The binder covers a largely helical surface of its target, a MIP18 family-like domain-containing protein from Actinomycetota. On this surface, leucine, isoleucine and alanine side chains lie among a histidine, a glutamine and several acidic residues, with neighbouring loops completing the site.

Target sequence: MAALAEDPSADLVRDLLHGVIDPELGIDIVELGLLREVTVQAGVARIRFTVTTPACPLSGYIEDEIHACLAQAPNLRQVLVESELEPPWRPEDMSEIARQALGWKD

Starting minibinder, 74 residues: SDRDMLREFLAAFQGGRISTSEALRIQTMLVYRHPGPEGRRIFKRFLRAMAAGDRRAMRETAEEFVAHMLRKLQ

All structures and binding outcomes here are computed predictions, and none has been measured in an experiment. Each mutant is compared with the parent sequence, meaning the best design up to that point.

In binder helix 2, L24 rests against the target's D15 and H18. What does L24V do?

Result: The mutant is a far better predicted binder and becomes the parent sequence. V24 keeps both contacts, and binder T28 now reaches target H18 too. The shorter side chain may let the helix settle more closely.

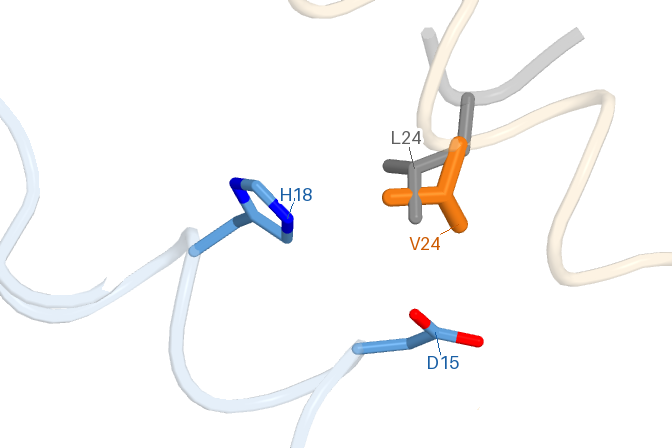
L24V, with the old side chain in gray, the new one in orange, and target D15 and H18 in blue. Each close-up shows one of several predicted models, with close polar atoms joined by dashes; the description keeps to bonds found in a majority of the models.

A51, in binder helix 3, touches target L16 and Q72. How does A51L fare?

Result: It is predicted to destabilize the complex greatly, so alanine stays. Leucine keeps both partners and adds target A73, but its bulk probably strains the fit.

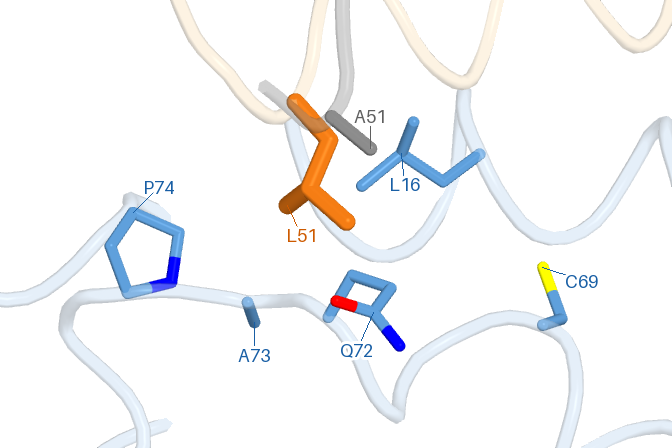
A51L beside target L16, C69, Q72, A73 and P74.

What if A51Y places an aromatic ring at that same spot by target L16 and Q72?

Result: This is predicted to be very harmful. The binder no longer has a reliable placement on the target, which suggests too little room for a ring.

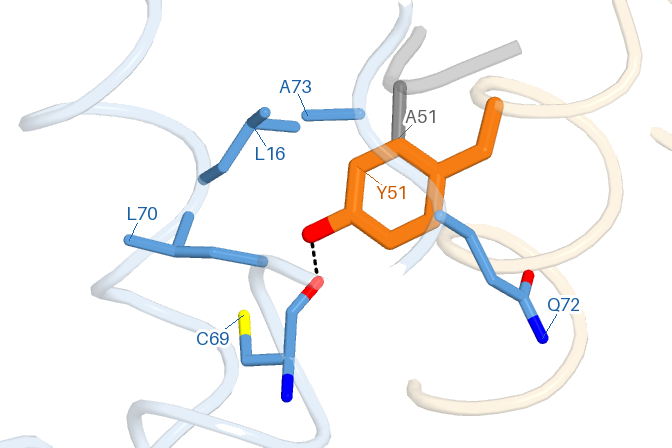
A51Y with target L16, C69, L70, Q72 and A73.

L47 in binder helix 3 lies against target H18. What follows from L47F?

Result: The mutant is a far poorer predicted binder, and its position on the target is uncertain. A rigid ring may not fit where leucine does.

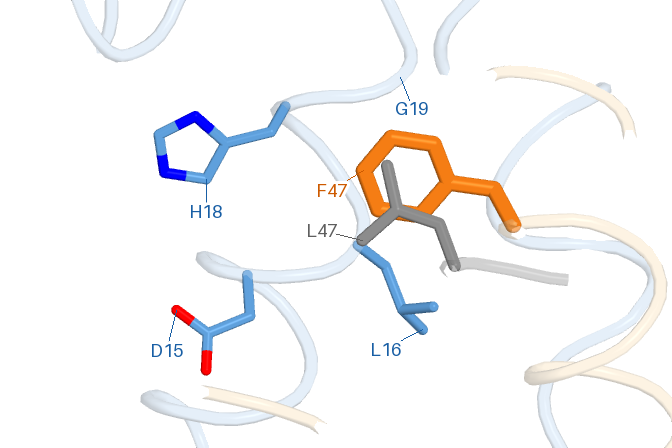
L47F with target D15, L16, H18 and G19.

M50, also in helix 3, contacts target L12, D15 and L16. How does M50L compare?

Result: The change is predicted to be helpful and is carried forward. L50 keeps the two target leucines and leaves D15. Being less flexible than methionine, it may cost less to hold against this nonpolar patch.

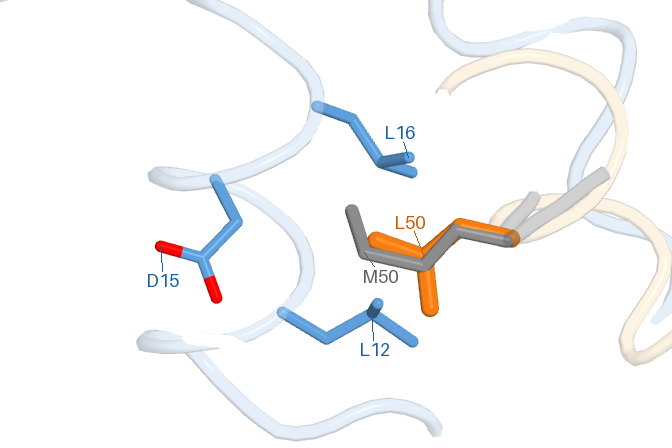
M50L beside target L12, D15 and L16.

R48 in binder helix 3 leans on target Q72. What is the effect of R48A?

Result: It is predicted to stabilize the complex and joins the parent sequence. A48 only grazes Q72, while binder A51 gains contact with target A73. Removing the long side chain may let this end of the helix approach the target loop.

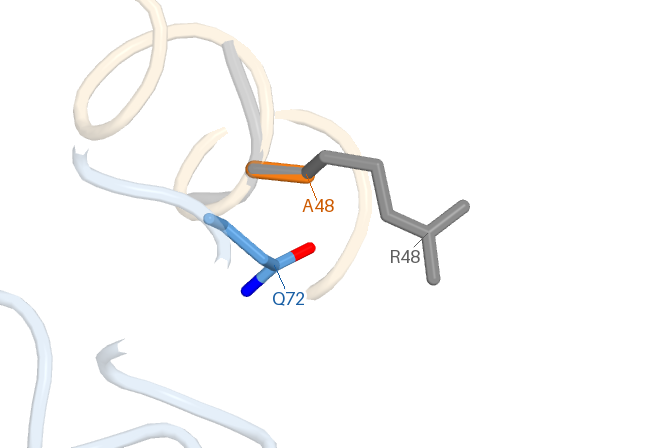
R48A next to target Q72.

Binder V24 sits against target D15 and H18. What happens with the small, polar side chain of V24S?

Result: Predicted binding is much poorer. Serine gives up both contacts and forms a hydrogen bond to target E31, which apparently cannot replace valine's packing.

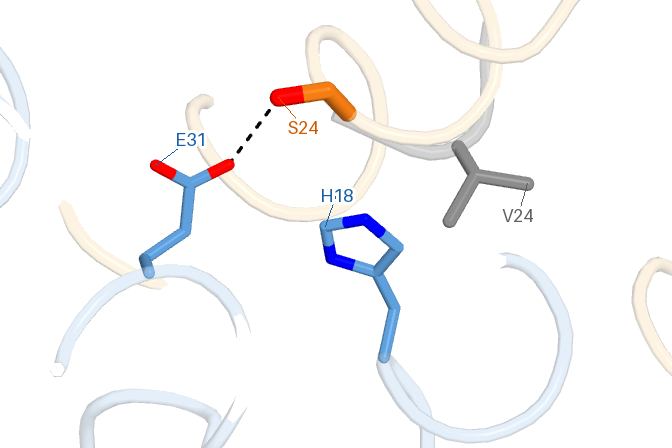
V24S with target H18 and E31, the old binder overlaid on the new pose.

Y32 in binder helix 2 touches target I27, D28, I97 and A101, and hydrogen bonds to both the backbone and side chain of D28. What does Y32W do?

Result: It is predicted to be strongly destabilizing. Tryptophan keeps the nonpolar partners but loses D28 entirely. Binder T28 also parts from target H18, and binder A51 from target A73. The larger ring probably cannot reproduce the bonding geometry of tyrosine's hydroxyl.

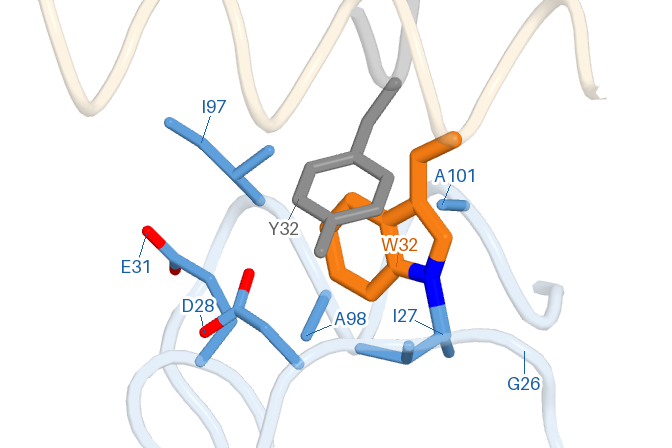
Y32W among target I27, D28, E31, I97 and A101.

Binder A48 makes only glancing contact with target Q72. How does A48L turn out?

Result: The mutant is a poorer predicted binder. Leucine hardly engages Q72 either, and binder A51 loses target A73. As with arginine, a larger residue at 48 seems to hinder its neighbour's approach.

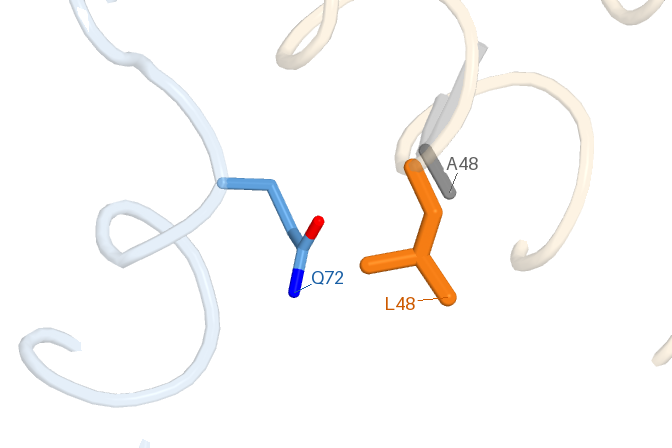
A48L next to target Q72.

A52 in binder helix 3 just brushes target Q72 and P74. What comes of A52H?

Result: The change is predicted to be harmless, but brings no gain and is not kept. Histidine lies against Q72 and hydrogen bonds to its backbone. At this edge of the site, the bond may simply replace one to water.

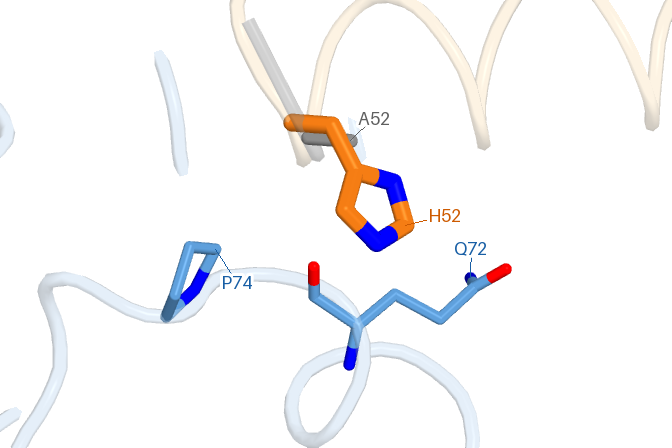
A52H near target Q72 and P74.

Binder L50 meets target L12 and L16. What does L50Y do here?

Result: Predicted binding is about the same, and leucine stays. Tyrosine keeps both partners and adds contact and a hydrogen bond with target D15. The position appears to have room for a ring, with little net reward for the polar bond.

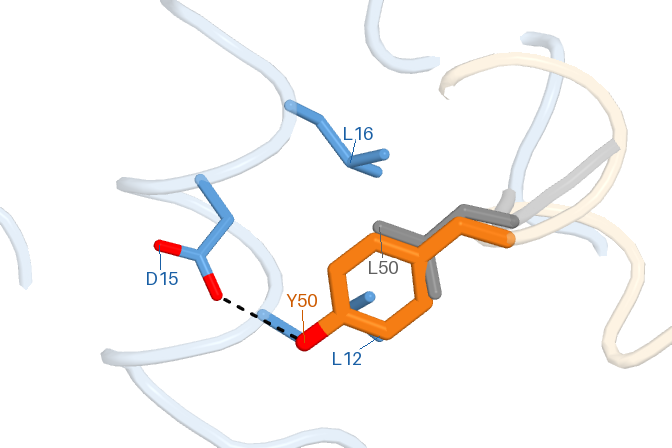
L50Y beside target L12, D15 and L16.

T61 in binder helix 4 has no lasting contact with the target. What is the outcome of T61I?

Result: It is predicted to be neutral and is not adopted. Isoleucine likewise stays off the interface. Binder F43 picks up a contact with target H18, to no evident benefit.

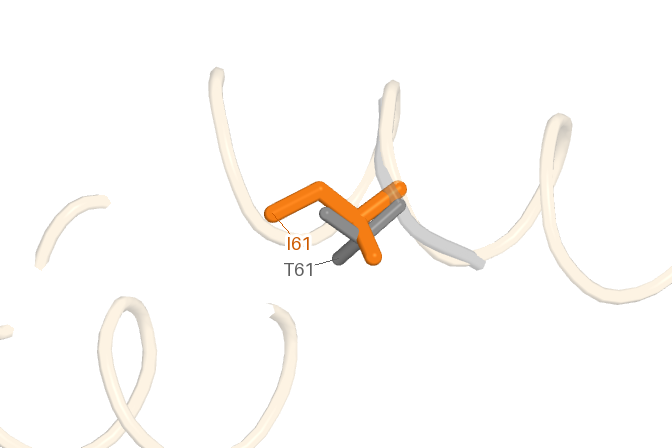
T61I, with no target residue near enough to draw.

Binder L47 contacts target H18. How does L47Y, which brings a ring and a hydroxyl, fare?

Result: It is predicted to be very harmful, leaving no dependable arrangement of the complex. Together with L47F, this points to a space ill suited to aromatic rings.

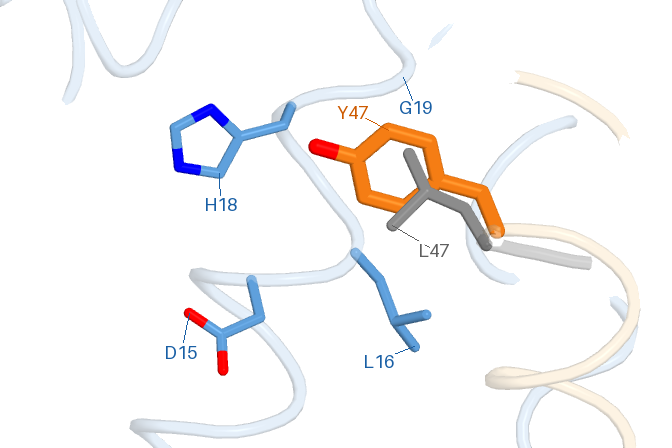
L47Y with target D15, L16, H18 and G19.

V31 lies in binder helix 2 without consistently touching the target. What does V31L do?

Result: The mutant is an equivalent predicted binder, so the parent sequence stands. L31 makes no regular contact either. Target H18 gains binder F43 and loses binder T28, perhaps an even trade.

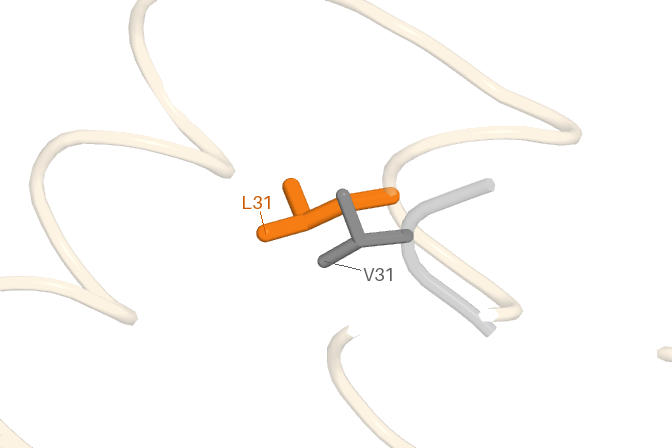
V31L, with no target residue close enough to show.

T28 in binder helix 2 touches target H18 and E31. What happens when T28R brings in a positive charge?

Result: The change is predicted to destabilize the complex severely. Arginine keeps both partners, adding a hydrogen bond to H18 and a salt bridge to E31, but binder V24 loses H18. The long side chain may disrupt packing that is worth more than these bonds.

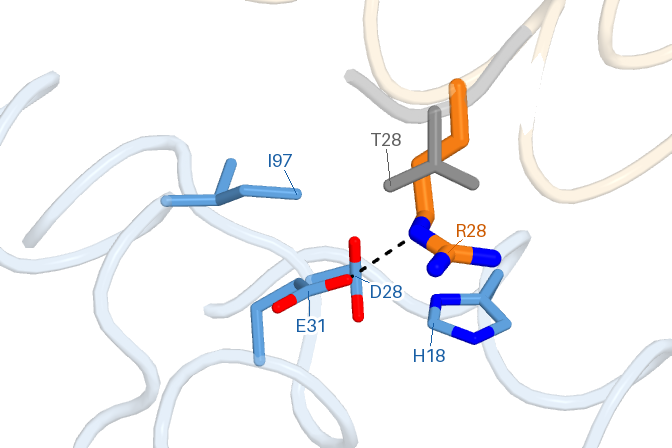
T28R among target H18, D28, E31 and I97.

Binder A51 now touches target L16, Q72 and A73. What does A51Y do in a parent sequence that carries A48 and L50?

Result: It is predicted to be harmful. The binder sits differently, with Y51 against target I27, D28 and I97 and hydrogen bonded to the backbone and side chain of D28. Binder Y32 occupies that site in the parent sequence, so the shift again suggests that tyrosine does not fit alanine's place.

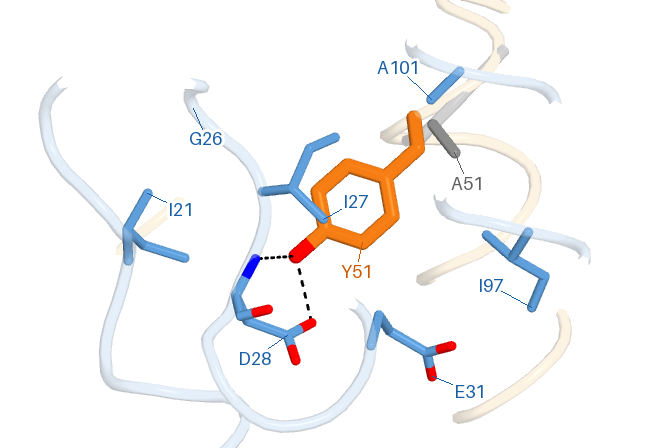
A51Y with target I27, D28 and I97, the old binder overlaid on the new pose.

Binder Y32 contacts target I27, I97 and A101 while touching and hydrogen bonding to D28. What follows when Y32F removes its hydroxyl?

Result: The mutant is a much poorer predicted binder. Phenylalanine touches target I27, E31 and I97 but loses D28 and A101, and binder A51 loses target A73. Both replacements at 32 forfeit the D28 bonds, which implies that the hydroxyl helps anchor the binder.

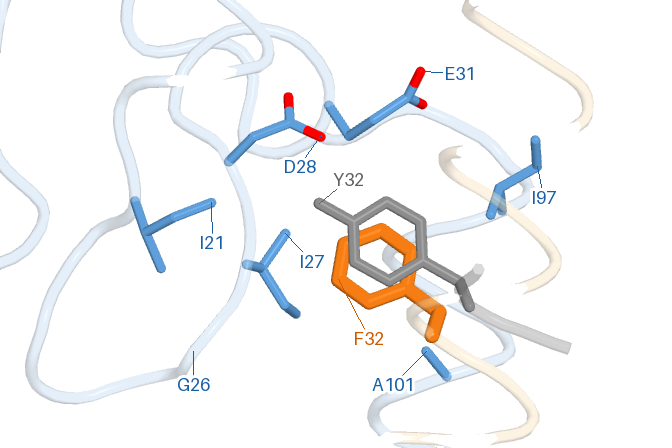
Y32F among target I27, D28, E31, I97 and A101.

The best design overall carries L24V, R48A and M50L, and is a far better predicted binder than the starting one.

Its sequence: SDRDMLREFLAAFQGGRISTSEAVRIQTMLVYRHPGPEGRRIFKRFLAALAAGDRRAMRETAEEFVAHMLRKLQ

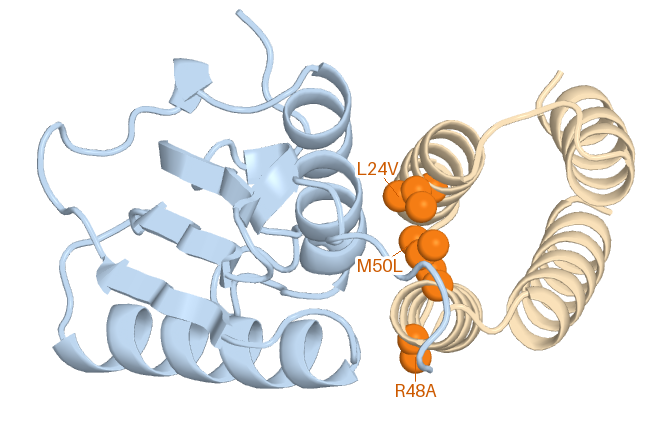
The whole final complex, with the target pale blue, the binder pale orange and the side chains that differ from the start as orange spheres.

For this target, the predictions favor a close fit by binder helices 2 and 3. On helix 2, they favor tyrosine at 32, with its ring against target I27, I97 and A101 and its hydrogen bonds to D28. They also favor compact, nonpolar valine at 24 against target D15 and H18, and threonine over arginine at 28. On helix 3, the preferred residues are leucine at 47 against target H18, leucine or tyrosine at 50 against target L12 and L16, and alanine at 48 and 51 by the target's Q72 and A73 loop. In the modelled complex, binder M29 also touches target I97, while binder S21 and R40 hydrogen bond to target D15 and the G26 backbone respectively, though no mutant tests these three.

The predictions argue against rings at binder position 47, bulk at 48 or 51, serine at 24 and loss of the hydroxyl at 32. They favor preserving snug packing over adding a hydrogen bond or salt bridge that disturbs it.